# Side-chain replacements in a minibinder against a peptidoglycan lytic exotransglycosylase

The binder covers a mostly helical surface near the C-terminal end of the target, a peptidoglycan lytic exotransglycosylase from Pseudomonadota. This surface runs from an arginine and a lysine, past a tryptophan, to a stretch of threonine, alanine and glutamine. Two helices of the 92-residue minibinder lie against it.

Target sequence, possibly one domain of the protein: MRTKIGCLMAITLLAGCAKDPQTTNSTTGVGGTSSGGWLQPPSQQQTASNHTGTPVAYSDYIRQAASNYGVDENLIKAIIQVESGFNPLAVSKSNAVGLMQLKASTAGRDAYRMKGRRGQPSSRELKDPAVNIDLGAAYINILQAQLAGINDPKTRQYATIVSYANGAGAMLRTFSSDRRVAVNRINQLTPDEFYQHIQKKHPAPQAPRYLWKVTTAYQAME

Starting binder: MHLTKAEQKALKRRLADKLIEFADAYFDVYDESGATPAQVAEGERIFDQGKKINVRLPSLDSGKEPDLIERFIRKLDRLIRQLRALYARIRA

In silico complex, binder last:
Amino acid sequence: MRTKIGCLMAITLLAGCAKDPQTTNSTTGVGGTSSGGWLQPPSQQQTASNHTGTPVAYSDYIRQAASNYGVDENLIKAIIQVESGFNPLAVSKSNAVGLMQLKASTAGRDAYRMKGRRGQPSSRELKDPAVNIDLGAAYINILQAQLAGINDPKTRQYATIVSYANGAGAMLRTFSSDRRVAVNRINQLTPDEFYQHIQKKHPAPQAPRYLWKVTTAYQAME
Amino acid sequence: MHLTKAEQKALKRRLADKLIEFADAYFDVYDESGATPAQVAEGERIFDQGKKINVRLPSLDSGKEPDLIERFIRKLDRLIRQLRALYARIRA
């Protein structure tokens, strides 16, 4: 598993069911990722090209990124499903881009920094499925490292999902302004109690929605 | 009923999509500030029924249990209608 951490911030993403993502109103007051919506799967309309465009196999990109960053392959698939419905050209009103709905200036920059690059990805780069999946998985790895103090694997996965949408900082602050205290409080909870806490306390009303959607999609990925 | 592997995966995905629609309907109720305590409790009782289906999702085998999955989808449709009716009453 990769343990390098070069990033502090995540962007809130809101999910929706149509090409108009529910992220049209970015969650108020949350820093983090913005979410596209559930969209019609683009796989029926994609064309294959080795030389001129969109890569031919998302499953290979997902598998490689999962291996590279020590991230559960099915979690990547679930996030893609909820964020974009597998539409590599999805763009939210808050400029979350592509399959995993990355914002260039936050999650994209953080993933670049982790990979030893300066600056941030372009919107064009983020519409490339291979690039988007790689950077999105790198961002999940960053979040997992920030949340490594959470002992229960199911709670840690829930926390990672919420943090992908709304940032780890916003989630931790619902427990305490001190990150060490927040993690200690999380470790006193069962996964179900953690979920209920997010439902009741997270300032972004979309956070428990997102948690349910991604975990439900994850459970169907086999 | 005999489903191909592709149809089996699609059926399970249909159930997951219905569970997602169900959760959206519940959270619309949950987020509505005008609900009375009785209306909140009503929404939670309806949500608890769909949670029971969601817990089963990882273990469902659409090759062996397609009729059960179809029944769950129909039950979720009914629960969604109940949540949407509750939502309308809260906003009335």

All structures and outcomes here are computed predictions, with no measured affinities behind them. Each mutant is made from and compared with the best design so far, called the incumbent.

## Helix 1 and the target's basic patch

The first mutant combines D24->Y and Y26->H. Binder D24 forms salt bridges with target R209 and K213, while binder Y26 only grazes target Q199. The result is a large predicted loss. The mutant cannot be placed reliably on the target, so its contacts are unknown. Removing an acid from beside basic residues is a plausible cause, although the replacements are not separated.

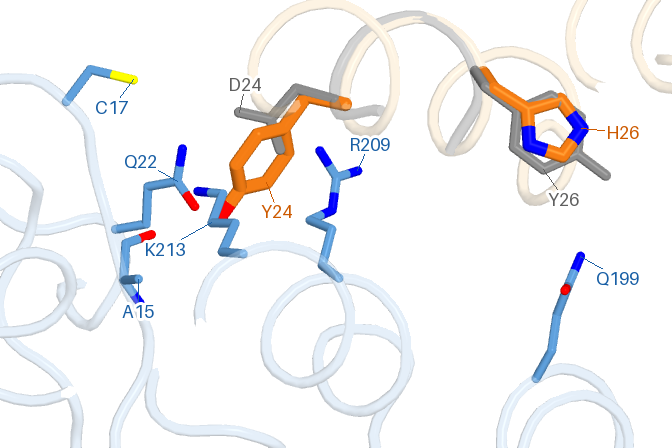
Binder D24->Y and Y26->H, laid onto the earlier pose near target Q199, R209 and K213, with old side chains gray, new ones orange and target residues blue. Here and below, any dashes link polar atoms that lie close in one sampled model; a bond that most other predictions lack is treated as absent in the text.

The next mutant pairs A16->G with Y30->R. Binder A16 brushes target T216 and A220, and binder Y30 hydrogen-bonds to the backbone of target Q199. A large predicted gain follows, and both replacements pass into the new incumbent. G16 and R30 keep their predecessors' contacts, but the binder settles differently: its I20 reaches target A217 and its L57 reaches target T216. At target W212, binder L19 trades a backbone hydrogen bond for packing, and binder K51 loses contact. Better seating may explain the gain, which cannot be assigned to either replacement alone.

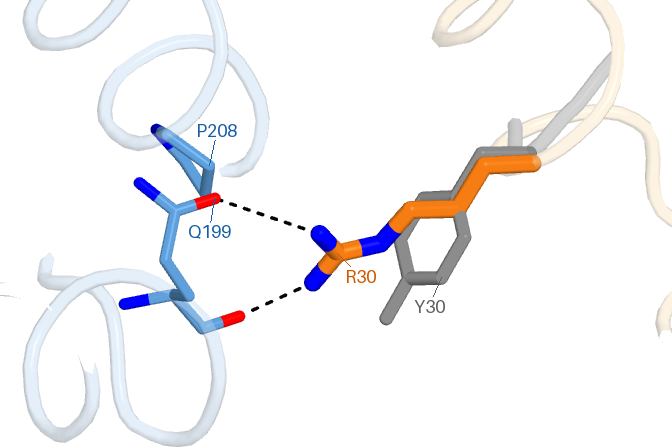
Binder Y30->R near target Q199 and P208, with the old binder laid onto the new pose.

D17->Q replaces a binder acid that has no lasting contact with the target. Predicted binding is essentially unchanged, and the incumbent stays. Q17 lightly meets target Q81, and a shift brings binder K51 against target W212 as binder L19 leaves it. Position 17 seems too peripheral for its charge to matter much.

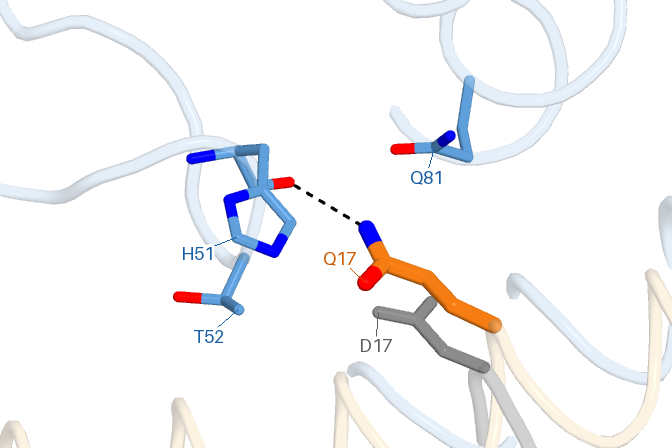
Binder D17->Q near target H51, T52 and Q81.

I20->M is tested with D28->S. Binder I20 rests against target K213, T216 and A217, and binder D28 forms a salt bridge with target R209. Together they bring a large predicted loss. M20 keeps the same partners, whereas S28 hardly reaches R209; binder F22 also takes over from L19 against target W212. The missing salt bridge is a likely cause, though a flexible methionine may also fit less well than a branched isoleucine.

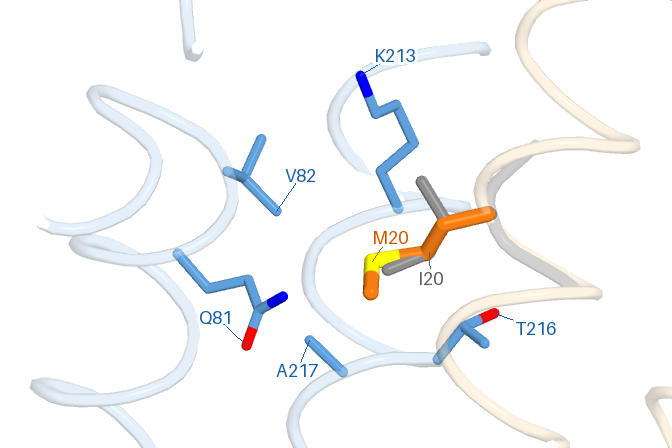
Binder I20->M among target Q81, V82, K213, T216 and A217.

## Both helices along the target's tryptophan face

On helix 2, F47->W and L57->F enlarge hydrophobic side chains. Binder F47 lies against target W212, and binder L57 against target T216, Q219 and A220. The predicted loss is large. Both new rings keep those partners, but the binder moves and its N54 loses a hydrogen bond to target T216. Extra bulk at one or both positions probably displaces the helix.

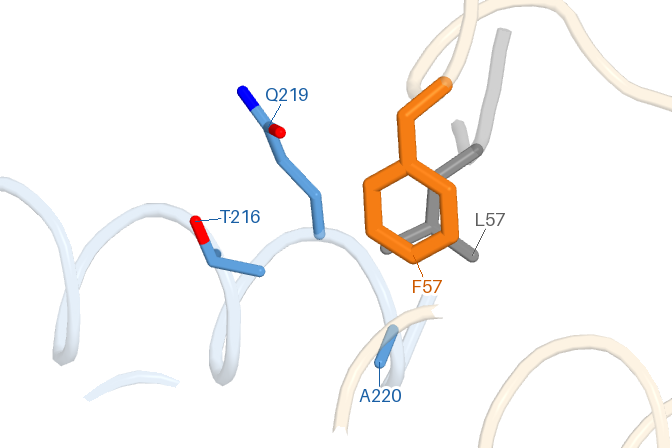
Binder L57->F beside target T216, Q219 and A220.

D24->P alters only the helix 1 aspartate that pairs with target R209 and K213 and also leans on the latter. This mutant shows a large predicted loss. P24 makes only glancing contact with those residues, and as the binder shifts, its L57 leaves target T216 while its L19 regains a backbone hydrogen bond to target W212. Proline has neither a negative charge nor the amide hydrogen a helix uses, so lost salt bridges and helix distortion may both contribute.

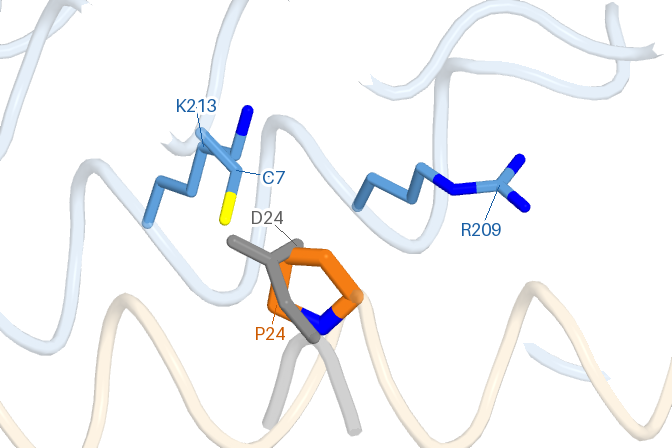
Binder D24->P near target R209 and K213.

L57->D puts an acid where the binder's leucine covers target T216, Q219 and A220. It produces a large predicted loss. D57 finds no stable partner, binder N54 separates from target W212 and T216, and binder P58 leaves target Q219. Binder V55 and R56 move against that end of the target helix instead. A short, charged side chain is costly to shield from water, which suggests that this patch needs nonpolar cover.

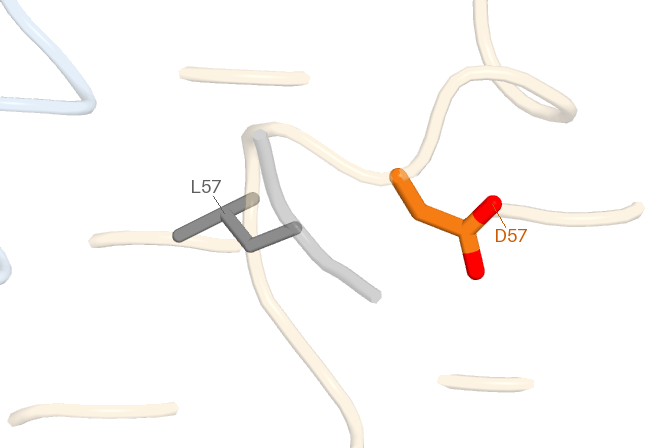
Binder L57->D, with the old binder laid onto the new pose and no target residue close enough to draw.

R13->K exchanges basic residues on helix 1, where the binder's arginine skims target T54, P55 and A220. The prediction shows neither gain nor loss, so R13 is retained. K13 sits against T52 in a target loop. Either long, positive side chain apparently serves at this edge of the interface.

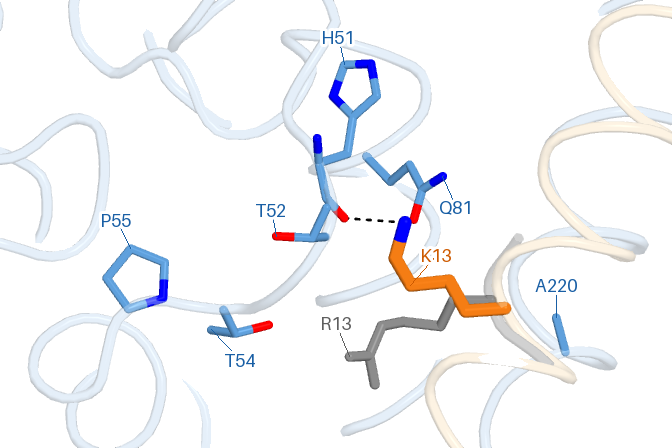
Binder R13->K near target T52, T54, P55 and A220.

A23->E lengthens and charges a helix 1 residue that sits directly against target W212. The outcome is a large predicted loss, and no dependable binding arrangement emerges. Alanine probably lets the helix approach the indole ring closely, leaving little room or water for a glutamate.

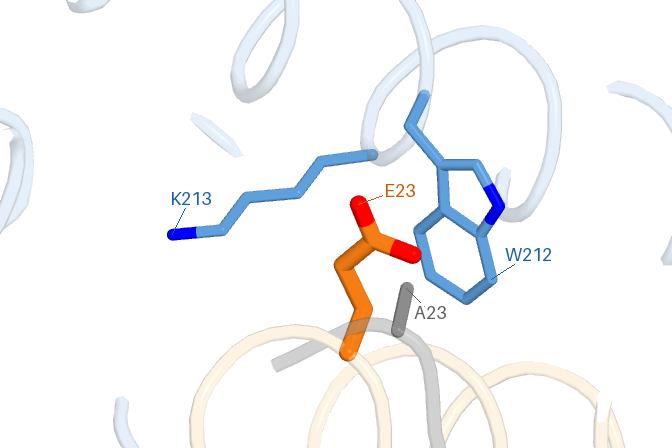
Binder A23->E beside target W212 and K213.

D24->F and N54->S change one residue on each helix. Binder D24 pairs with target R209 and K213, while binder N54 touches target W212 and hydrogen-bonds to target T216. The combination gives a large predicted loss, with a placement too uncertain for contacts to be read. Phenylalanine cannot form salt bridges and serine has less reach than asparagine, so either could be responsible.

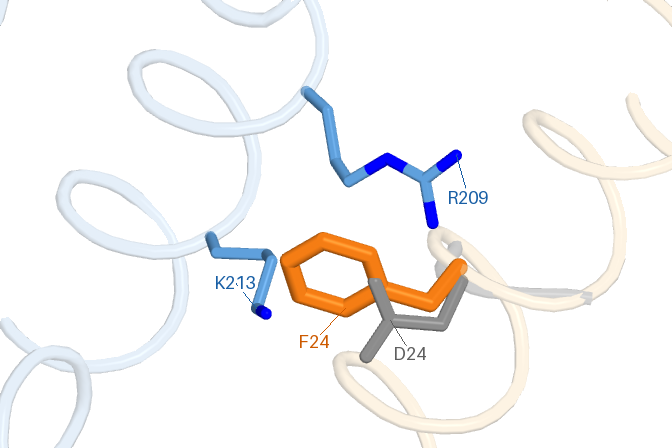
Binder D24->F, laid onto the earlier pose beside target R209 and K213.

A10->E comes with R30->Y, which restores the starting tyrosine. Binder A10 has no regular target partner, and binder R30 hydrogen-bonds to the backbone of target Q199. A large predicted loss results. E10 likewise has no partner, and Y30 only brushes Q199 in a shifted complex. Because G16 is still present, this suggests that R30 matters to the earlier gain, although an effect of the added acid cannot be excluded.

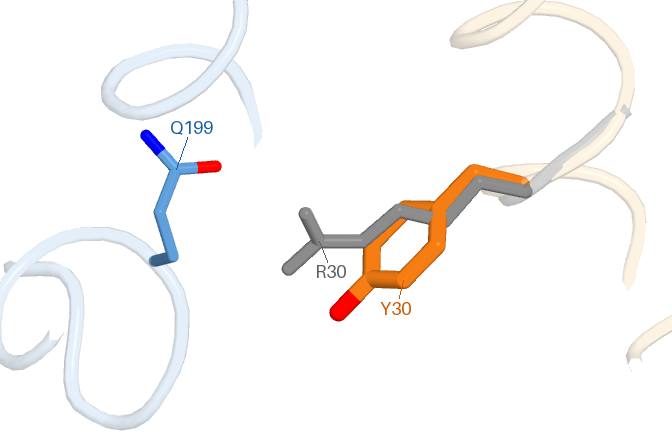
Binder R30->Y near target Q199, with the old binder laid onto the new pose.

## Around the target's threonines and glutamine

N54->K replaces the helix 2 asparagine that lies against target W212 and hydrogen-bonds to target T216. This yields a predicted gain, and the mutant becomes the incumbent. With some movement of the binder, K54 stays against W212 and hydrogen-bonds to target T215, T216 and Q219. Lysine seems to suit this mixed surface because its hydrocarbon stem can lie along the ring while its amino group reaches polar oxygens beyond.

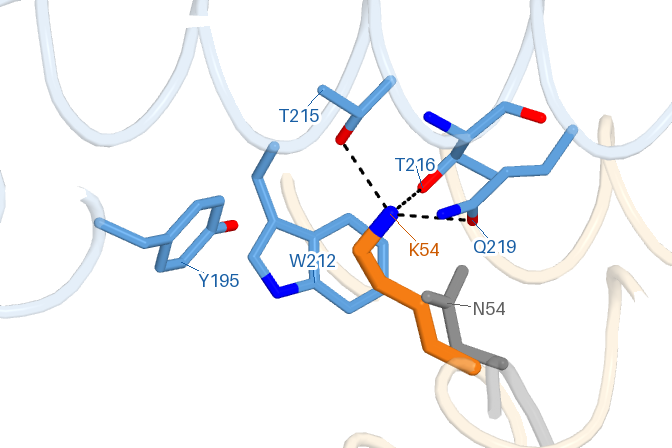
Binder N54->K among target Y195, W212, T215, T216 and Q219.

K54->L and L57->T replace that lysine, with its ring contact and hydrogen bonds, and the binder leucine over target T216, Q219 and A220. The mutant incurs a large predicted loss and has no trustworthy position on the target. A leucine side chain cannot make the lysine's hydrogen bonds, and threonine offers less nonpolar surface at position 57; both may play a part.

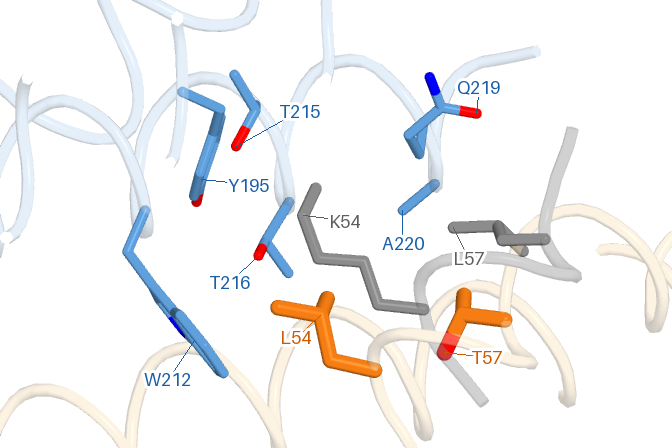
Binder K54->L and L57->T near target W212, T215, T216, Q219 and A220.

K12->F substitutes an aromatic ring for a helix 1 lysine that rests on target A220. The outcome is a predicted loss. F12 still meets A220, but the binder shifts and its L57 no longer does. The rigid ring may disturb the leucine's fit, so added hydrophobicity need not improve packing.

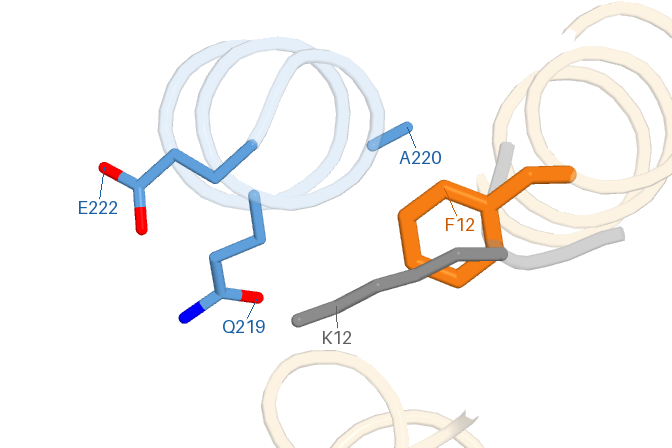
Binder K12->F near target Q219, A220 and E222.

## The C-terminal part of helix 1

R30->K keeps a positive charge where the incumbent's arginine now lies against target P208. Predicted binding stays about level, and R30 is kept. K30 has no persistent target contact, so the P208 contact appears dispensable. Charge or flexibility may be what distinguishes both residues from tyrosine, but the contacts do not settle this.

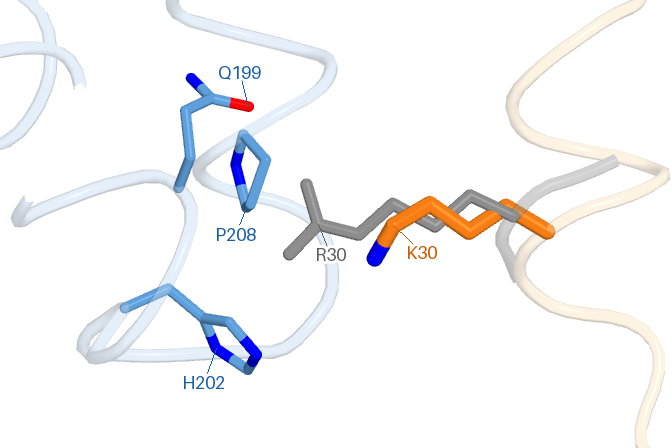
Binder R30->K near target Q199, H202 and P208.

D24->Y and D31->K replace binder acids that both form salt bridges with target R209, with D24 also engaging target K213. The prediction is a large loss. Y24 hydrogen-bonds to K213 and lies against it and target D20, while K31 holds no partner. The binder shifts, and its unchanged D28 also loses its bridge to R209. Removing one negative charge and reversing another probably undoes the electrostatic match, though their shares are unknown.

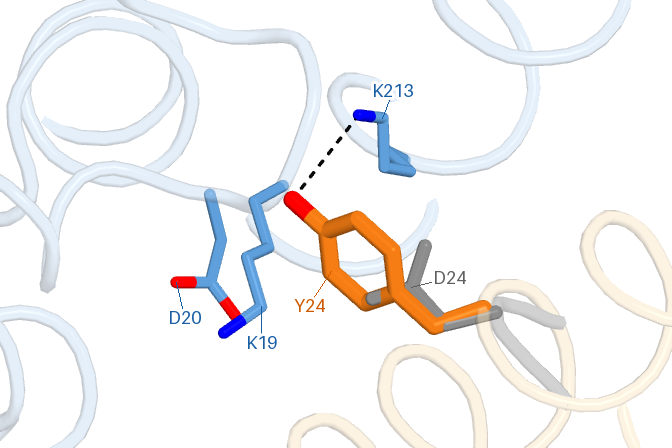
Binder D24->Y near target K19, D20 and K213, with the old binder laid onto the new pose.

R30->F and K54->V exchange basic side chains for hydrophobic ones. Binder R30 touches target P208, and binder K54 engages target W212, T215, T216 and Q219. The pair causes a large predicted loss. The binder adopts a different placement, with F30 against target T3 and K4, and V54 against target I11 and W212. Losing the lysine's hydrogen bonds may release helix 2, and an aromatic residue at position 30 may also be unfavorable.

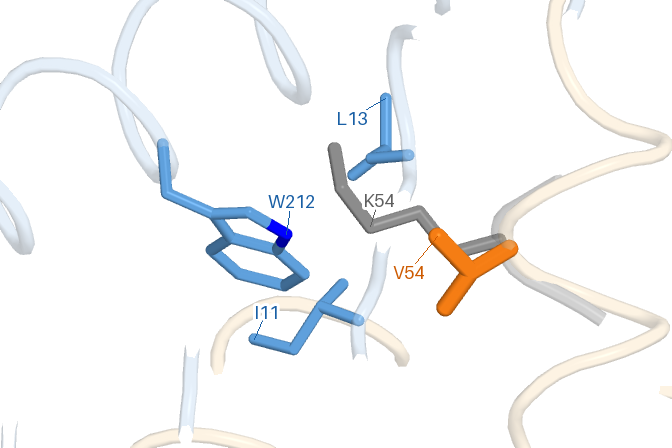
Binder K54->V near target I11, L13 and W212, with the old binder laid onto the new pose.

## The whole interface

The best design in the series carries A16->G, Y30->R and N54->K. It shows a large predicted gain over the start, and its interface is modelled with confidence.

Final binder: MHLTKAEQKALKRRLGDKLIEFADAYFDVRDESGATPAQVAEGERIFDQGKKIKVRLPSLDSGKEPDLIERFIRKLDRLIRQLRALYARIRA

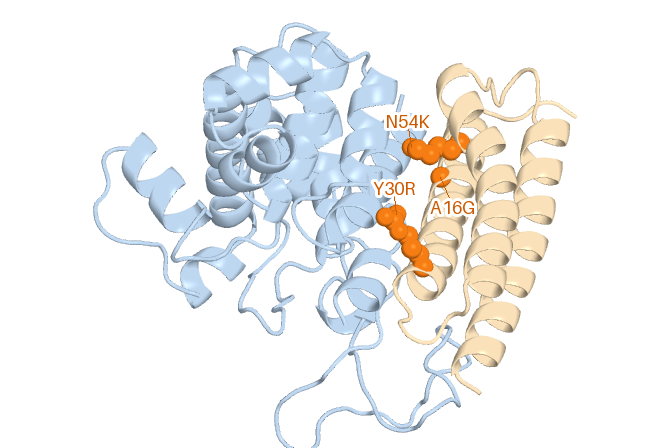
The final complex, with the target pale blue, the binder pale orange and side chains that differ from the start as orange spheres.

The predictions favor a binder that presents acids to target R209 and K213. Binder D24 pairs with both, and D28 and D31 join it at R209. Every mutant that removes one of these acids shows a large predicted loss, although each also carries a second replacement or introduces a proline.

Beside this charged patch, the predictions favor closely fitted nonpolar side chains. Binder L19, F22, A23 and F47 surround target W212, binder F27 covers target P208 and R209, and binder I20 and L57 lie around target T216. Lysine is the best residue tried at binder position 54, where it combines packing with hydrogen bonds. Arginine and lysine do about equally well at binder positions 13 and 30, and position 17 tolerates glutamine.

The predictions disfavor acids at binder positions 23 and 57, proline at 24 and phenylalanine at 12. Paired replacements also argue, less directly, against aromatics at 30, shorter or purely hydrophobic residues at 54, and enlarging 47 and 57 together.